Biochemist: The target is a pyridoxamine 5'-phosphate oxidase family protein from an Acidimicrobiales bacterium.

Target sequence: MTTWQHLATAAPDLAARARAVLASSTNAVLGTVRADGSPRLSGIDPWFSRTQLCFGSMPAARKLADLARDPRLALHSVPWESRRPAEGEDLASVIEADVKVAGRARAVTDRAELHELAEAFAAHRGFPMPGDPDEAEEDDGGAMFTVEIDALALTSVADDQLVIEMWSPDGGLRTVRRD

Starting minibinder: SKEELAKIIRKMLRALFKLLFYLSQMLNDIDDDDDDDSETKEKIQKMIEIGIAMMFALDELLAELESQ

A model of the two together, with the target as the first chain:
Amino acid sequence: MTTWQHLATAAPDLAARARAVLASSTNAVLGTVRADGSPRLSGIDPWFSRTQLCFGSMPAARKLADLARDPRLALHSVPWESRRPAEGEDLASVIEADVKVAGRARAVTDRAELHELAEAFAAHRGFPMPGDPDEAEEDDGGAMFTVEIDALALTSVADDQLVIEMWSPDGGLRTVRRD
Amino acid sequence: SKEELAKIIRKMLRALFKLLFYLSQMLNDIDDDDDDDSETKEKIQKMIEIGIAMMFALDELLAELESQ
């Protein structure tokens, strides 16, 4: 099982920059696998809890059923550009970066871990955490997940080149440049 | 009693956390390309803003009650 911590240990500069891209928004795109094997795209609000990349789902969301059957996922950051280009402006000059993750969802069921993820979510959205529950909370069908990483890529533009920095547990860090 | 009020506020804070969490996931899961309702997205965003303000207000009140 490869977590974000493994990436951060193996490639700390890449992990820090990829985290910054994902954390720059309360929005990202998630790909999951439908029952018939076809892809589904949906929006998520990803966040980080210490060394774990996290996302959630409300009850009865279709992505929740997809992940229960097949935990494979793809995740893509939303902002390829930080602003709309001005008239006549070169698009390359406004493109910052994007992040792609291929991996698997792990449903979090442990109460202490769920509380930790909730604290991090509250911090991510900028509101106070309500404190520890005094008693067991009822399962309402919603979920929190952490991401196990099969591969990550950070794409950016530098010196008029497309720069792709890739990492996987077996392949390590690799960089490709394209004109 | 103050203890009873504090317990109620804690339950409200936990419920409000779940609301904010689910609204945040739902906001991103709305498909803007179908029979899009950008008005619905705006309403959800406003509900999130109000909910965050309520979290702060309730948290402050709880702190006052516990500092007796």

Structural biologist: The structures and effects on binding here are all computed, so they are presumably sensible estimates, but none is a measurement.

Biochemist: With the starting binder as the reference, what does F17N+L20R in helix 1 do?

Structural biologist: Binder F17 nestles among target A118, F121, F127, M129, P130 and M144, while L20 leans on target F127. The modelled interface deteriorates sharply, so the reference stays. The mutant has no reliable placement, probably because an amide and a charge suit this hydrophobic patch poorly, though their effects can't be separated.

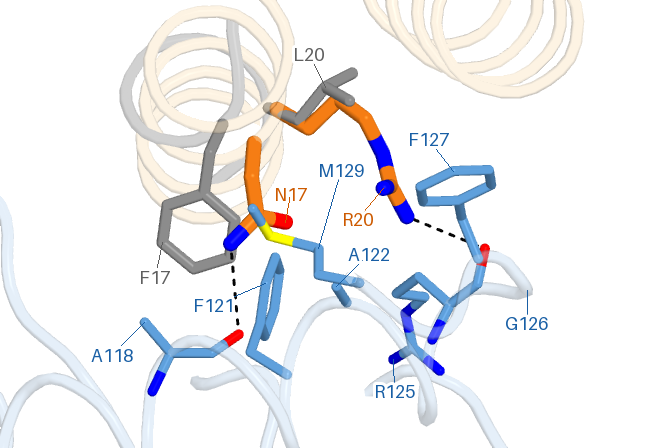
F17N+L20R near target F121, F127 and M129, with old side chains gray, new ones orange and target residues blue. Each close-up shows one of several predicted models, with close polar atoms joined by dashes; the text goes by what most predictions agree on, which may be fewer bonds.

Biochemist: What about F17Q+Q25M, in the same helix?

Structural biologist: F17 fills that hydrophobic pocket, and Q25 rests on target G56. By the model, this design is less likely to bind and is dropped. M25 adds target S57, M58 and F121, but Q17 keeps only F127, M129 and P130. The emptier pocket may outweigh anything methionine offers.

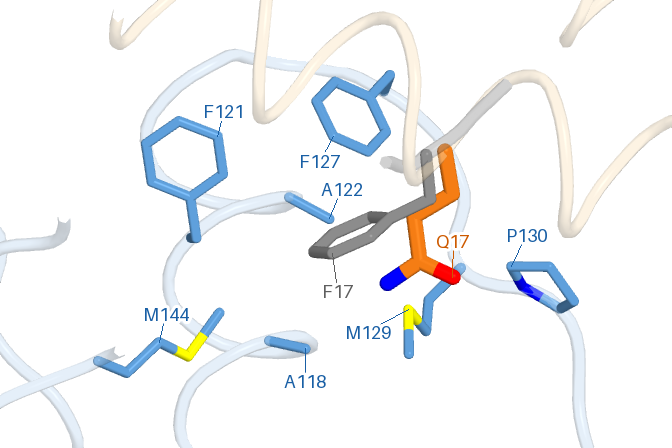
F17Q among target A118, F121, F127 and M144.

Biochemist: And F17M alone, replacing the ring in that pocket?

Structural biologist: The modelled interface holds about level, and the reference keeps F17. M17 reaches target A118, F127, M129 and P130, though not F121 or M144. A flexible hydrophobic chain can apparently stand in for the ring.

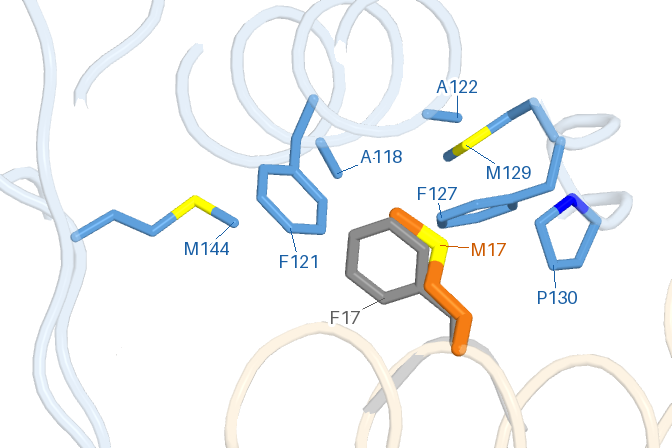
F17M with target A118, F127, M129 and P130.

Biochemist: How does F21W fare, a turn further along?

Structural biologist: F21 sits against target W47, G56, F121 and M144. With tryptophan the modelled interface deteriorates, so phenylalanine stays. W21 meets the same residues, but binder F17 loses target F121 and M144, suggesting that the larger ring crowds its neighbour off their shared surface.

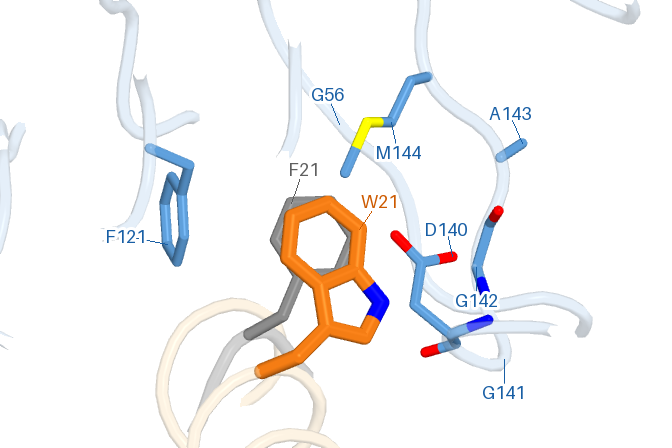
F21W beside target G56, F121 and M144.

Biochemist: What happens with F56M+D59L in helix 2?

Structural biologist: F56 covers target loop residues F127 and P128, and D59 also meets P128. The design is about as likely to bind, by the model, and isn't adopted. M56 retains P128, while L59 only grazes target P128 and M129. Neither original side chain seems essential.

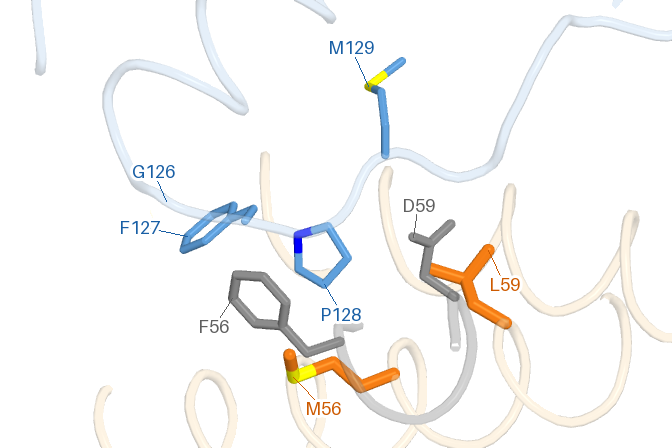
F56M+D59L along target F127, P128 and M129.

Biochemist: What does R10K do, early in helix 1?

Structural biologist: R10 only brushes target P130. The modelled interface improves, making this the reference. K10 has no consistent partner, although binder M55 now reaches P130. The shorter side chain might let the target loop settle differently, but the contacts offer no clear explanation.

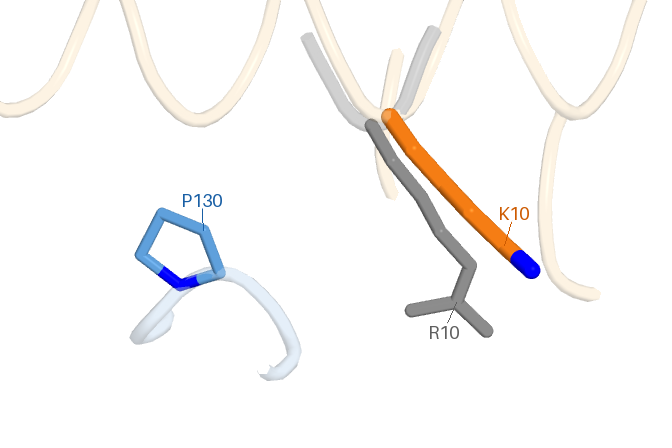
R10K near target P130.

Biochemist: And F21V+N28Y on that background?

Structural biologist: F21 occupies the hollow by target W47 and F121. N28, late in helix 1, hydrogen-bonds to the target backbone at T26 and I44 and touches N27 and G43. This design is far less likely to bind, by the model, and is discarded. No dependable arrangement emerges. Valine may underfill the hollow, tyrosine may be too bulky, or both.

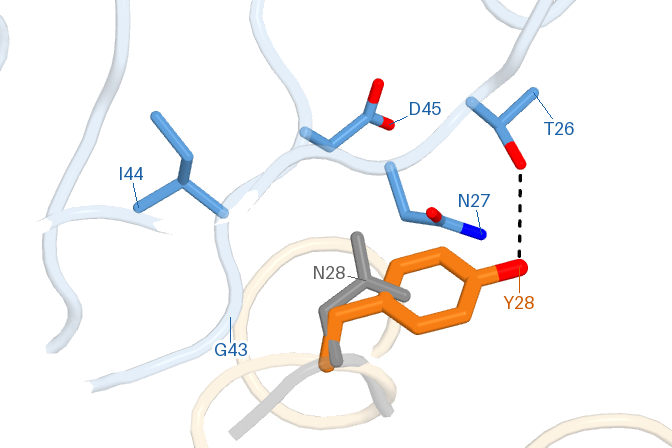
N28Y beside target T26, N27, G43 and I44.

Biochemist: What comes of L13M+I52K, with a mutation in each helix?

Structural biologist: L13 lies against target P130, and I52 against target F127. Here the modelled interface improves, and both mutations enter the reference. M13 spans target M129 and P130. K52 still lies along F127 and also hydrogen-bonds to the target's R125 backbone. Lysine plausibly fits because it offers a hydrocarbon stem with a polar tip, but either mutation could be responsible.

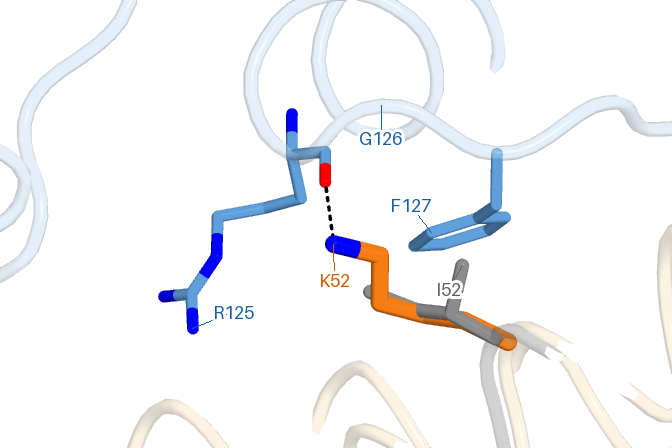
I52K beside target R125, G126 and F127.

Biochemist: How about L20Q+K52Q?

Structural biologist: Both old residues flank target F127, with K52 making that backbone bond. The pair leaves the design less likely to bind, by the model, so the reference stands. Both glutamines still touch F127, and Q52 preserves the bond, so the contacts explain little. Burying an amide at position 20 or removing lysine's charge could be costly.

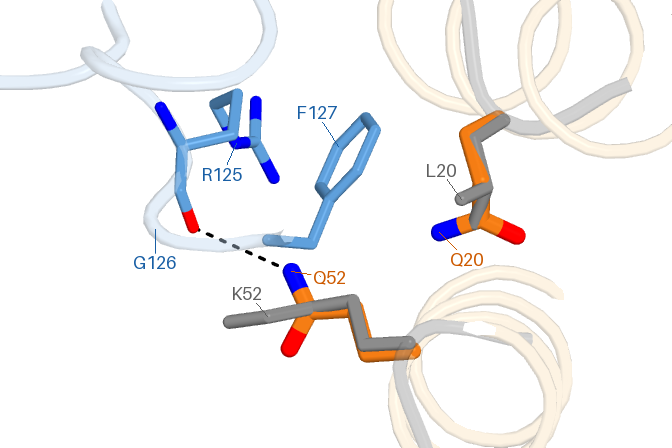
L20Q+K52Q around target R125, G126 and F127.

Biochemist: What about M55N, in helix 2?

Structural biologist: M55 lies across target F127 and P128. The modelled interface deteriorates, and methionine is retained. N55 touches P128 and hydrogen-bonds to its backbone, but gives up F127. The new bond apparently fails to repay the lost hydrophobic cover.

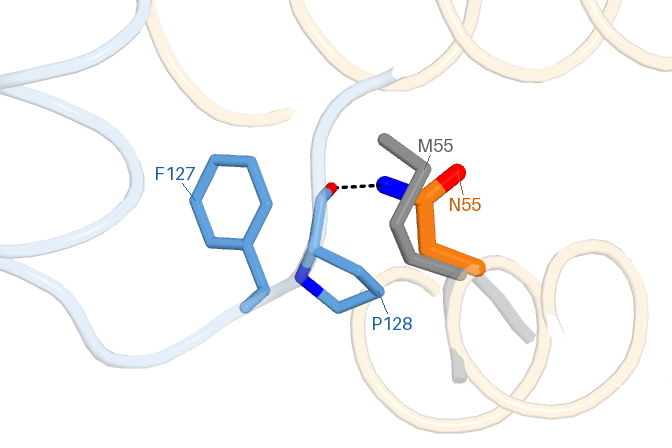
M55N next to target F127 and P128.

Biochemist: What does F17Q+D29E do?

Structural biologist: F17 sits in its pocket, while D29, at the end of helix 1, forms a salt bridge with target K63. There is a large deterioration in the modelled interface, and neither mutation is kept. E29 maintains the bridge, whereas Q17 loses target A118, F121 and M144. That points to position 17, although the longer acid may contribute.

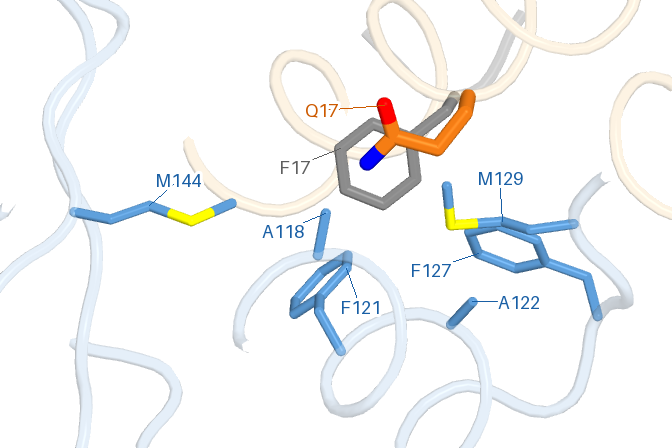
F17Q with target A118, F121, M129 and M144.

Biochemist: And Y22Q+D29L, both in helix 1?

Structural biologist: Y22 rests against target M58, P59 and G142, hydrogen-bonding to the G142 backbone, and D29 pairs with target K63. By the model, binding becomes less likely, so the reference is unchanged. Both replacements merely skim the target. Losing the salt bridge, the tyrosine's contacts or both could account for it.

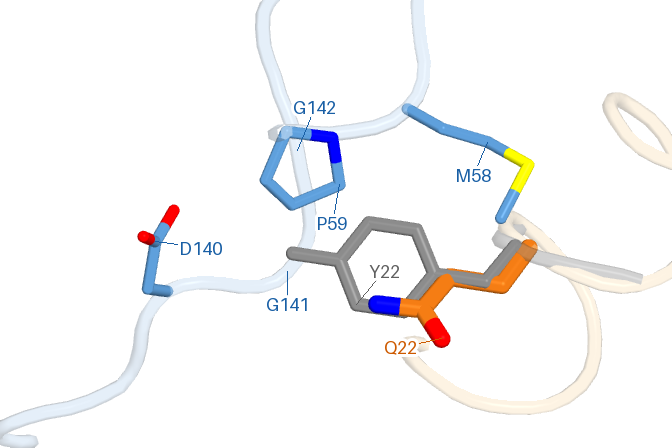
Y22Q near target M58, P59 and G142.

Biochemist: How does K10V+Y22M compare?

Structural biologist: In the current reference K10 touches target P130, and Y22 has the contacts just described. The modelled interface is about as good, and the design isn't carried forward. V10 hardly reaches P130, while M22 meets target P59 and G141. Tyrosine thus looks replaceable, which casts more suspicion on D29L in the previous design.

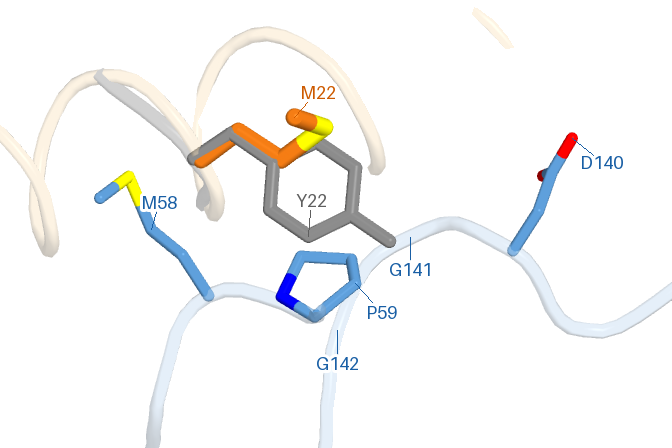
Y22M by target M58, P59 and G141.

Biochemist: What about Q25N by itself?

Structural biologist: Q25 now runs along target G56, S57 and M58. Binding is about equally likely, by the model, and the reference remains. N25 keeps G56 and S57, so reaching M58 from here seems unnecessary.

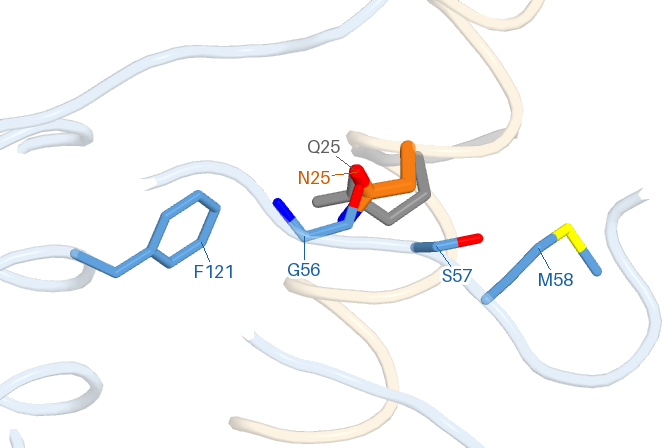
Q25N along target G56, S57 and M58.

Biochemist: And K11I+D32E?

Structural biologist: K11, in helix 1, has a glancing contact with target E137, and D32, in the loop between the helices, touches target S42. The modelled interface shows no real change, so neither mutation is adopted. Neither new residue finds a lasting partner, suggesting that both positions are peripheral.

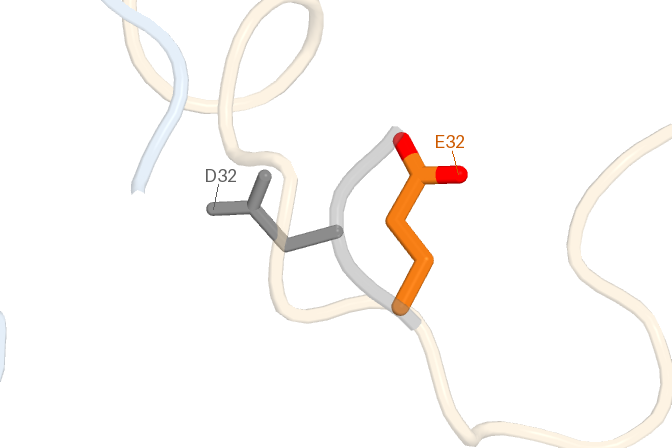
D32E, with the old binder overlaid on the new pose and no target residue near enough to draw.

Biochemist: What happens with Y22N+S24Y in helix 1?

Structural biologist: Y22 lies on target M58, P59 and G142, and S24 hydrogen-bonds to target R125. This design is more likely to bind, by the model, and becomes the reference. N22 makes only faint contact, while Y24 settles against target F121 and R125. The new ring plausibly extends the hydrophobic interface onto that target helix, though neither mutation appears alone.

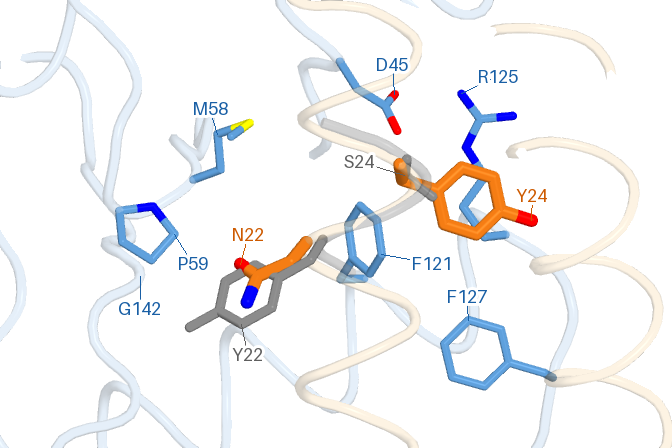
Y22N+S24Y with target M58, P59, F121 and R125.

Biochemist: What does F17E+D31A do?

Structural biologist: F17 occupies the pocket, and binder loop residue D31 touches target S42 and forms salt bridges with target R40 and R62. The modelled interface deteriorates, so both originals stay. E17 keeps only target F127 and M129, and A31 has no stable contact. A charge in the hydrophobic pocket is probably unfavorable, and the lost bridges may add to the cost.

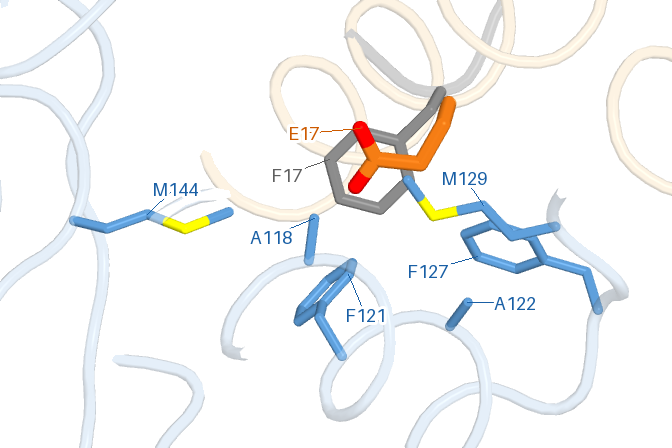
F17E among target F121, F127, M129 and M144.

Biochemist: And Q25N+N28A?

Structural biologist: Q25 lies along target G56, S57 and M58, while N28 by now touches only target I44. The modelled interface improves, giving a new reference. N25 retains G56 and S57, and A28 still meets I44. Since Q25N was neutral earlier, A28 is the likelier contributor, although the background has changed. Alanine favors a helix and replaces an amide that no longer hydrogen-bonds to the target.

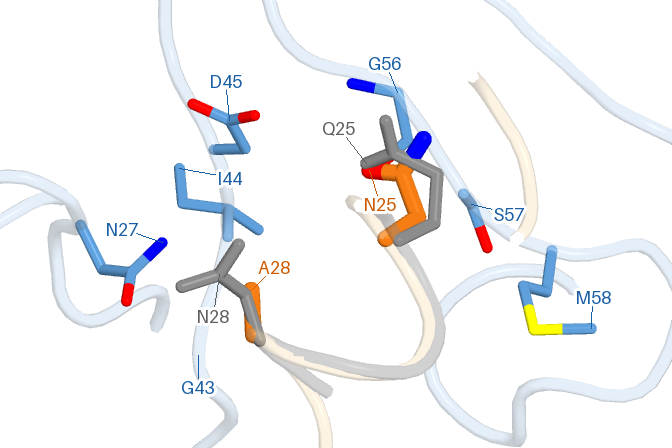
Q25N+N28A beside target I44, G56, S57 and M58.

Biochemist: Which design is best overall?

Structural biologist: That one, carrying R10K+L13M+Y22N+S24Y+Q25N+N28A+I52K. By the model, it is far more likely to bind than the starting design, and its interface is predicted with confidence.

Final sequence: SKEELAKIIKKMMRALFKLLFNLYNMLADIDDDDDDDSETKEKIQKMIEIGKAMMFALDELLAELESQ

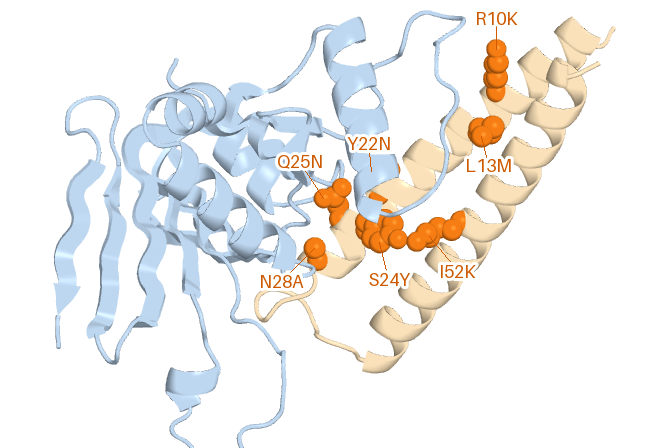
The whole final complex, with the target pale blue, the binder pale orange and side chains that differ from the start as orange spheres.

Biochemist: So what does this target want from a binder?

Structural biologist: The predictions favor a hydrophobic face on helix 1. Binder F17 fills the pocket lined by target A118, F121, F127, M129 and M144, with methionine an acceptable substitute, and binder F21 fits beside target W47. Around them, the favored design sets M13 against target M129 and P130, and Y24 against target F121 and R125. Binder L20 and M55 give target F127 hydrophobic cover, while K52 lies along that ring and bonds to the nearby backbone.

Toward the end of helix 1, the predictions favor a small residue at 28 and, more tentatively, an aspartate at 29 facing target K63. Binder positions 11, 22, 25, 32, 56 and 59 appear more forgiving. The changes to avoid are polar or charged residues at 17, asparagine at 55 and a larger ring at 21. Paired mutations also cast doubt on polar residues at 20, a small side chain at 21 and bulk at 28.